# Designing a nanobody against a gamma-butyrobetaine hydroxylase-like domain

The target was a gamma-butyrobetaine hydroxylase-like N-terminal domain-containing protein from Planctomycetia.

Target sequence: MDAPKSIEASRDDRELRITWNDGHQSAYGFKYLREQCQCAQCVDEITGELLLDPDSVPTDIQINDAKLVGNYALKIIWSNGHDTGLYTWIRLRELCHSSTGQQPPTGTDD

Starting nanobody, numbered sequentially along the chain: QVQLQESGGGLVQAGGSLRLSCAASGNPLALNSVGWYRQAPGKEREFVAAINLLGNTNYADSVKGRFTISRDNAKNTVYLQMNSLKPEDTAVYYCASNDGEYWGQGTQVTVSS

Modelled complex:
Amino acid sequence: MDAPKSIEASRDDRELRITWNDGHQSAYGFKYLREQCQCAQCVDEITGELLLDPDSVPTDIQINDAKLVGNYALKIIWSNGHDTGLYTWIRLRELCHSSTGQQPPTGTDD
Amino acid sequence: QVQLQESGGGLVQAGGSLRLSCAASGNPLALNSVGWYRQAPGKEREFVAAINLLGNTNYADSVKGRFTISRDNAKNTVYLQMNSLKPEDTAVYYCASNDGEYWGQGTQVTVSS
């Protein structure tokens, strides 16, 4: 999957925003995005067990920097010092249902 | 792919000003984290200025107060405004993105005394 058309970060809204090449737009809360990190410090490489305690992620976490990795991913450098997280464009596209306010039905409304 | 192209170099008298531009084609994200570097003849390439995704800037001590880096996302272009130029600023200036993964061809800046 190719790199998106644009990326913006809003400090005030605490959101990363992506415009994709097909025109789709995603927004990811910083805390949510940090919780979804799959690096070896956050997820056990062998068992898949979540190593990150979500409650350890500050609600006011910010992105200090972000860098492209080849044509396939974004590396995020977080305000709490975590900098091993790499998010592929495919992964970010998959995460957009979970972070953009789209929620699965509760099972009672539909 | 990503291609970076510098422009705005040239000959200028000491005390003068130039504005360099770095334009990207292909992937507009190449300009979300950009650094300017320079290399004078017989010297190692040195860092000049950088701007990150959030617009935070960083400068070499030798250019602080004289140079300003900025970004225009609508034009997909990063600028380096160079004021109070000195003969010591004479060099080929390069823009680079993503920790040096992509580089421009360089633009010559010559400051005459």
């Amino acid at each position: 999957m190719d790199a998106p058309k644009s990326i913006e970060a809003s400090r005030d809204d605490r959101e990363l925003r992506i415009t994709w090449n097909d025109g789709h737009q995603s927004a990811y809360g910083f805390k949510y995005l940090r919780e979804q990190c799959q690096c070896a410090q956050c997820v056990d490489e062998i068992t898949g067990e979540l190593l990150l305690d979500p409650d350890s992620v500050p609600t006011d976490i910010q992105i200090n920097d972000a860098k492209l990795v080849g044509n396939y991913a974004l590396k995020i450098i977080w305000s709490n010092g975590h900098d091993t997280g790499l998010y592929t464009w495919i992964r970010l596209r998959e995460l957009c249902h979970s972070s953009t306010g789209q929620q699965p039905p509760t099972g009672t409304d539909d | 792919q990503v291609q970076l192209q510098e422009s705005g170099g040239g000959l200028v008298q000491a005390g003068g000003s130039l504005r360099l531009s770095c334009a990207a084609s292909g992937n507009p994200l190449a300009l979300n984290s950009v650094g300017w570097y320079r290399q004078a003849p017989g010297k190692e390439r040195e860092f000049v200025a950088a701007i990150n995704l959030l617009g935070n800037t960083n400068y070499a001590d030798s250019v602080k107060g004289r140079f300003t880096i900025s970004r225009d996302n609508a034009k997909n272009t990063v600028y380096l405004q160079m004021n109070s130029l000195k003969p010591e600023d004479t060099a080929v200036y390069y823009c680079a993105s993503n920790d040096g993964e992509y580089w421009g061809q360089g633009t010559q800046v010559t400051v005459s005394s």

Every structure and binding outcome here was predicted, and none was measured.

## Step 1: N32S + L53F + L54F

N32S + L53F + L54F was predicted to be damaging. In the starting binder, CDR1 residue N32 grazed target I7, while in CDR2, L53 lay against target I7, A9 and A66, and L54 against target A9 and N64. The variant could not be placed reliably on the target. Two adjacent rings may have crowded the site, but no single cause could be identified.

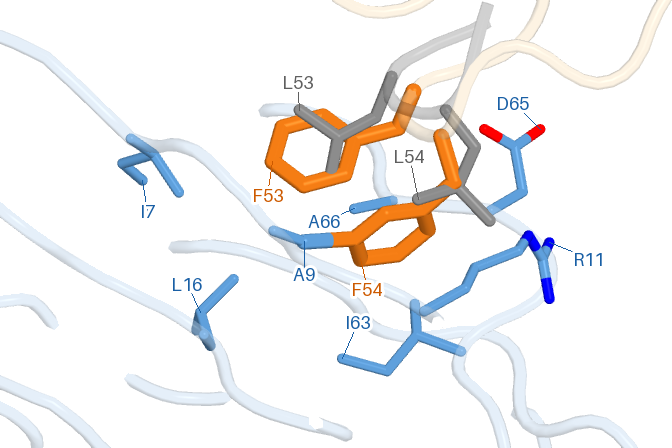
L53F + L54F near target I7, A9, I63 and A66, with old side chains gray, new ones orange and target residues blue. Throughout, dashed lines are the polar contacts of just the one model drawn; the discussion ignores those that don't recur across predictions.

## Step 2: N32G + N52R + L54A

N32G + N52R + L54A was expected to hurt relative to the starting design. Binder N52 had hydrogen-bonded to the backbone of target N64, a role that a long arginine might fill poorly. The other two mutations removed side-chain bulk near target I7 and A9. No dependable binding arrangement emerged to test these explanations.

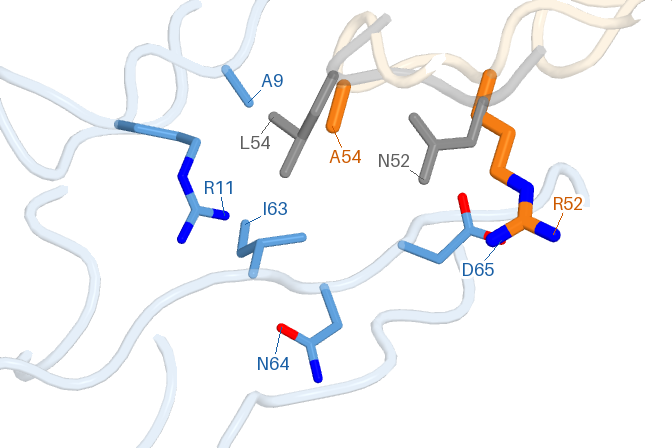
L54A + N52R near target A9, I63, N64 and D65.

## Step 3: N32I + L53F + L54V

N32I + L53F + L54V was predicted to be highly advantageous and became the best design so far. Binder F53 kept the leucine's contacts, added target E8, L16, I63 and D65, and made a backbone hydrogen bond to D65. Binder V54 settled against target I63 and N64, and binder I32 against target L68. Elsewhere, binder S33 gained a hydrogen bond to target K67, and binder N52 met target D65.

The ring appeared to cover this largely nonpolar strand surface more fully. However, L53F had also been present in step 1, so the outcome depended on its partners at positions 32 and 54.

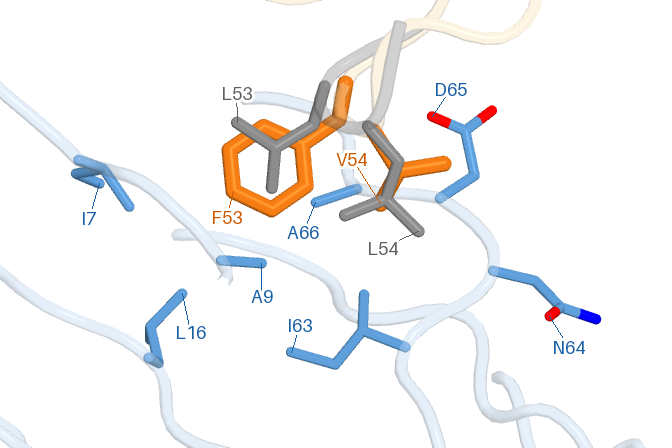
L53F + L54V near target I7, A9, L16, I63, N64 and A66.

## Step 4: N27L + F53L + V54D

N27L + F53L + V54D was expected to hurt badly, and the binder adopted a different pose. Binder L53 touched only target R11 and N64, abandoning the broad patch beneath the phenylalanine. Binder D54 formed a salt bridge with target R11, while binder position 27, previously a marginal contact, moved against target K67 and L68. These new interactions apparently could not replace the lost nonpolar packing.

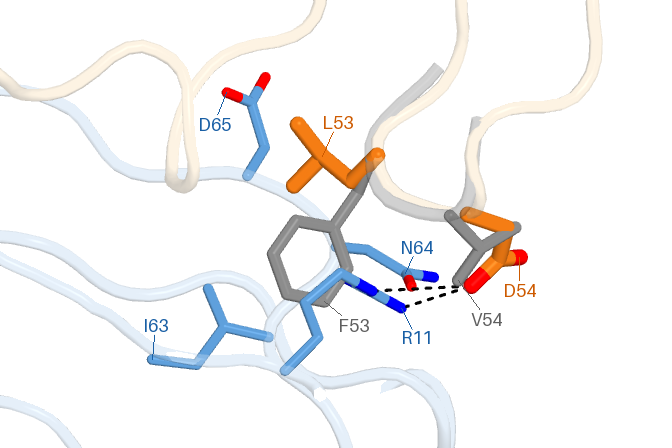
F53L + V54D near target R11, I63, N64 and D65, with the old binder laid onto the new pose.

## Step 5: I32V + N98T

Severe damage was predicted for I32V + N98T. Binder V32 still reached target L68. In CDR3, however, N98 had both rested against that leucine and hydrogen-bonded to its backbone, whereas T98 made no lasting contact. Binder S33 and D99 also lost interactions with target K67, and binder F53 lost target E8. The missing backbone bond was a plausible cause, although the smaller valine may have contributed.

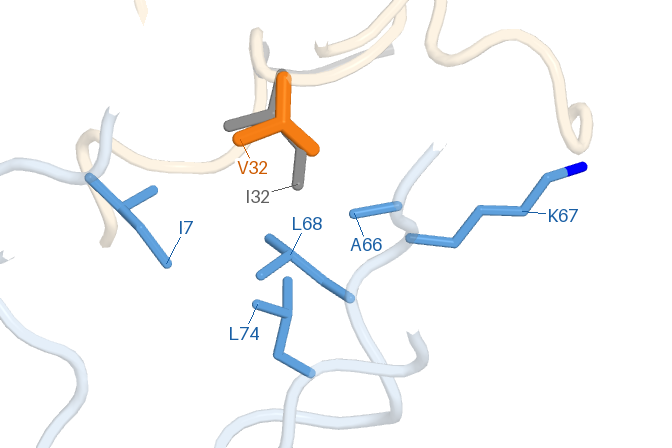
I32V near target I7, A66, K67 and L68.

## Step 6: L29R + N52Q + N98K

L29R + N52Q + N98K was predicted to be very damaging, leaving the binder's position uncertain. Binder L29 had nestled among target P4, S6, I7, L68 and the helix residue W89, mostly nonpolar surroundings that would offer arginine's charge little compensation. The other mutations lengthened two side chains that had hydrogen-bonded to the target backbone, where reach and angle matter.

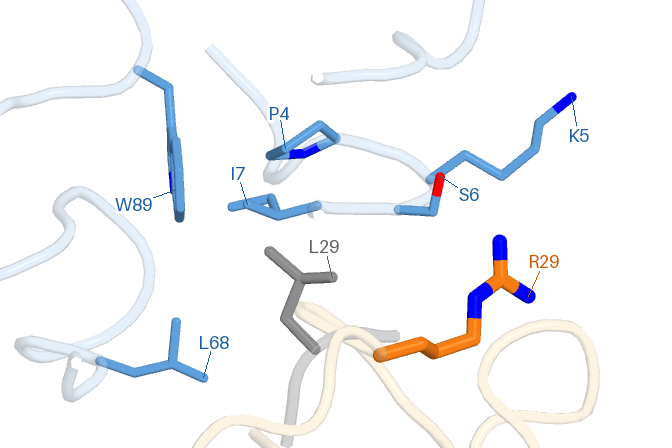
L29R near target P4, I7, L68 and W89, with the variant laid onto the earlier design's pose.

## Step 7: L29I + S33N

L29I + S33N was expected to help, and both mutations were carried forward. Binder I29 retained the leucine's contacts and added target A3. At binder position 33, a hydrogen bond to target K67 gave way to bonds with target D65 and the backbone of A66. Isoleucine changed the shape without sacrificing hydrophobicity, and asparagine offered both a donor and an acceptor. Either could have supplied the gain.

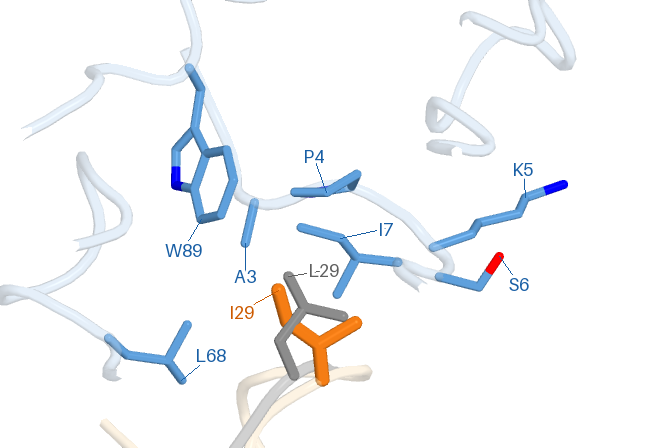
L29I near target A3, P4, I7, L68 and W89.

## Step 8: N33F + F53W + N98F

N33F + F53W + N98F was expected to hurt greatly compared with the step 7 design, and it yielded no trustworthy complex. Phenylalanine side chains could not reproduce the hydrogen bonds from binder N33 and N98 to the target strand running from D65 to L68. Tryptophan may also have been too large for the patch occupied by binder F53.

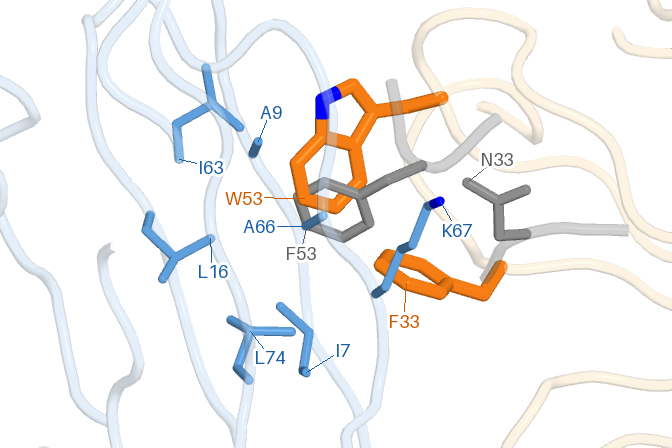
F53W + N33F near target I7, A9, L16, A66 and K67.

## Step 9: N33R + F53E + N98G

For N33R + F53E + N98G, the prediction was again heavy damage, with no clear binding arrangement. Glutamate replaced the ring that had covered target I7, A9 and L16, and burying its charge there would probably be costly. The binder also gave up the asparagines that had bonded to the backbone of target A66 and L68.

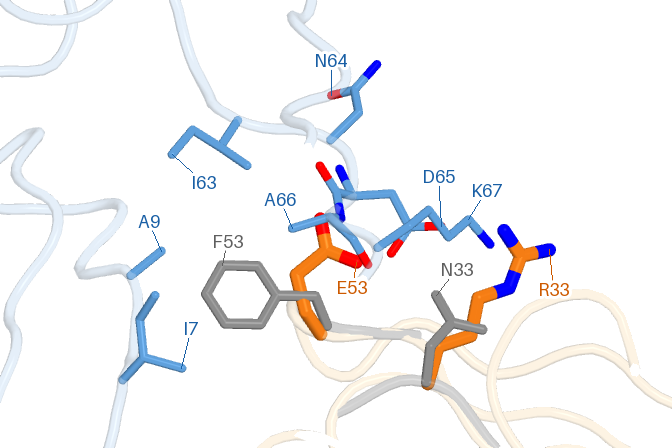
F53E + N33R near target I7, A9, D65 and A66, with the variant laid onto the earlier design's pose.

## Step 10: P28W + N33F

P28W + N33F was predicted to be strongly damaging, and the pose shifted. Binder P28 had touched target K5, whereas W28 lay against target I7, A9 and A66 and made a backbone-to-backbone hydrogen bond with A9. Meanwhile, binder F33 held no persistent contact, and binder I29 lost target A3, P4 and S6. The tryptophan had found the patch used by binder F53, seemingly at the expense of the established fit.

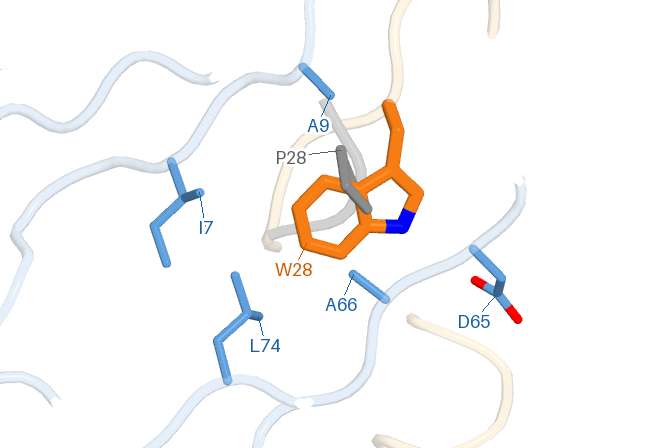
P28W near target I7, A9 and A66, with the old binder laid onto the new pose.

## Step 11: N27F + V54G

N27F + V54G was expected to hurt considerably. Binder N27 had only brushed target A3, L68 and N71, while binder V54 had leaned on target I63 and N64. Glycine removed that side chain and may have loosened CDR2 beside F53. Because the variant could not be positioned with confidence, the effect of the added ring remained unclear.

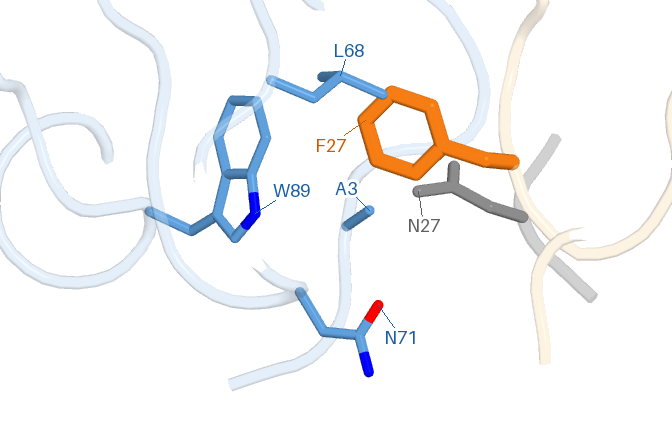
N27F near target A3, L68 and N71, with the variant laid onto the earlier design's pose.

## Step 12: I29L + I32S + N98D

A large loss was predicted for I29L + I32S + N98D. Binder L29 lacked the isoleucine's contacts with target A3 and W89, and binder S32 no longer reached target L68. Binder D98 traded the asparagine's interactions with L68 for a salt bridge to target K67. Binder F53 also lost target E8, A9 and I63. As in step 4, a new charge pair accompanied poorer packing and did not rescue the design.

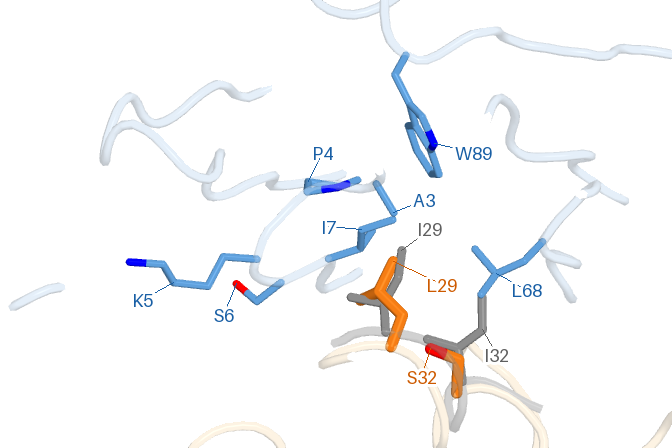
I29L + I32S near target A3, P4, I7, L68 and W89.

## Step 13: N52K + V54T

N52K + V54T was predicted to be severely damaging and produced no reliable placement. Lysine replaced the short binder amide that had bonded to the backbone of target N64. Threonine preserved valine's shape but introduced a hydroxyl beside target I63. Every longer residue tried at binder position 52 had now appeared in a poorer design, suggesting restricted geometry, though none was tested alone.

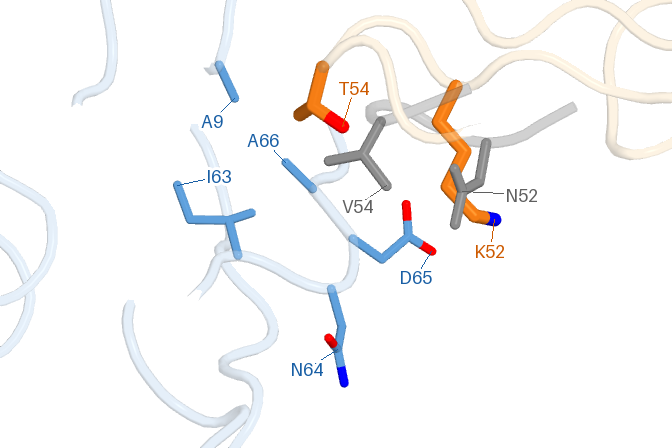
V54T + N52K near target I63, N64 and D65.

## Step 14: I29K + N98Y + D99Q

I29K + N98Y + D99Q was expected to hurt substantially, and the complex was left poorly defined. Like arginine earlier, lysine put a charge into the binder position facing target I7, L68 and W89. The CDR3 mutations removed both the amide bonded to the target L68 backbone and the carboxylate paired with target K67. Any of these changes could have mattered.

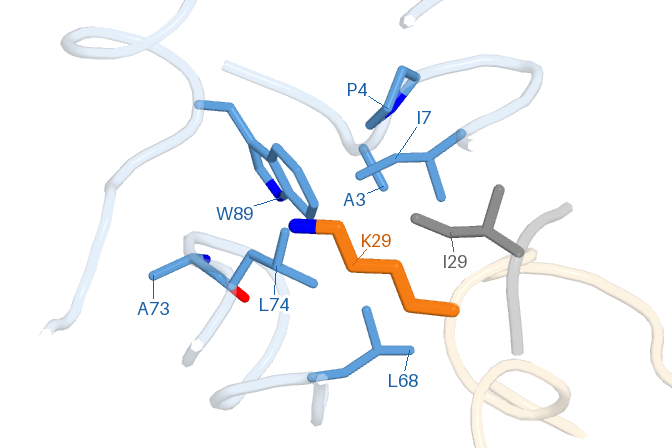
I29K near target P4, I7, L68 and W89, with the variant laid onto the earlier design's pose.

## Step 15: A30V + N56S + D99Y

A30V + N56S + D99Y was predicted to be advantageous, making it the best design so far. Binder V30 pressed against target L68, which alanine had only skimmed. Binder Y99 gave up the salt bridge to target K67 but still lay against that residue, and it hydrogen-bonded to target D65. Neither residue at binder position 56 engaged the target consistently.

Binder N27 also gained a hydrogen bond to the target P4 backbone. In exchange, binder P28 lost target K5, binder I29 lost target S6, and binder N33 lost its bond to target D65. Fuller coverage of L68 and tyrosine's combination of ring and hydroxyl may have outweighed these losses.

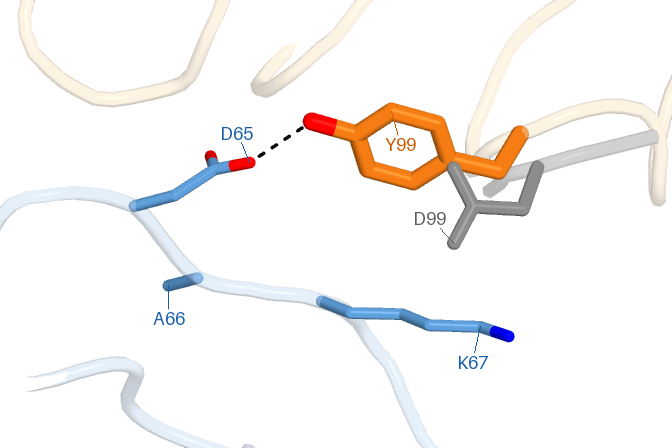
D99Y near target D65, A66 and K67.

## Step 16: I29Y + I32M + Y99V

Against the step 15 design, I29Y + I32M + Y99V was predicted to be very damaging, with no convincing bound arrangement. The CDR1 mutations replaced compact, branched side chains beside target L68 with a ring and a flexible chain, which may have fitted poorly. Binder V99 also lacked the hydroxyl needed to bond with target D65.

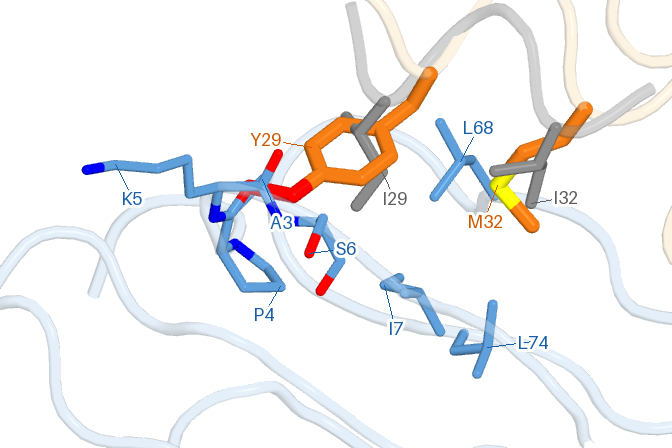
I29Y + I32M near target P4, I7, L68 and L74.

## What the predictions favored

The best design overall came from step 15 and carried L29I + A30V + N32I + S33N + L53F + L54V + N56S + D99Y. It was predicted to be far better than the starting nanobody, with a confidently modelled interface.

Final sequence: QVQLQESGGGLVQAGGSLRLSCAASGNPIVLINVGWYRQAPGKEREFVAAINFVGSTNYADSVKGRFTISRDNAKNTVYLQMNSLKPEDTAVYYCASNYGEYWGQGTQVTVSS

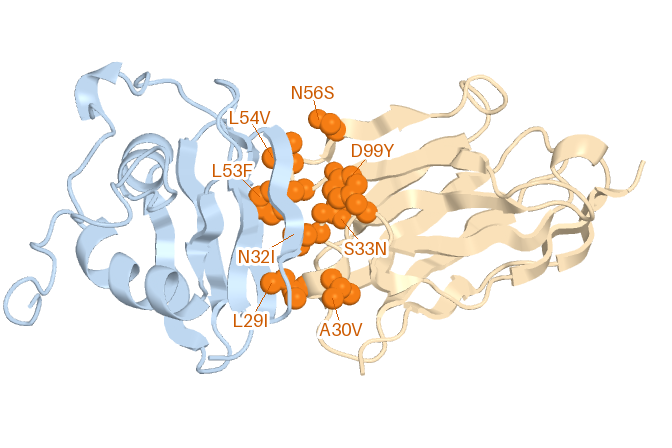
The final complex, with the target pale blue, the binder pale orange and side chains that differ from the start shown as orange spheres.

The predictions favored hydrophobic coverage of two target patches. Around target P4, I7, L68 and W89, they preferred compact aliphatic side chains: binder I29, supported by V30 and I32 against L68. Around target I7, A9, L16, I63 and A66, they preferred phenylalanine at binder position 53 with valine beside it at 54.

Along the target strand from N64 to L68, they favored short amides able to reach the backbone. Binder N52, N33 and N98 bonded to target N64, A66 and L68, respectively. Binder Y99 suited the charged pair of target D65 and K67, and binder N27 added a bond to the target P4 backbone.

The changes to avoid, according to the predictions, were charges at binder positions 29, 53 and 54, larger rings at 29 or 53, glycine or alanine at 54, replacement of the strand-binding asparagines, and salt bridges gained at the cost of packing. Since every mutation was tested in combination, these preferences remained inferences about individual positions.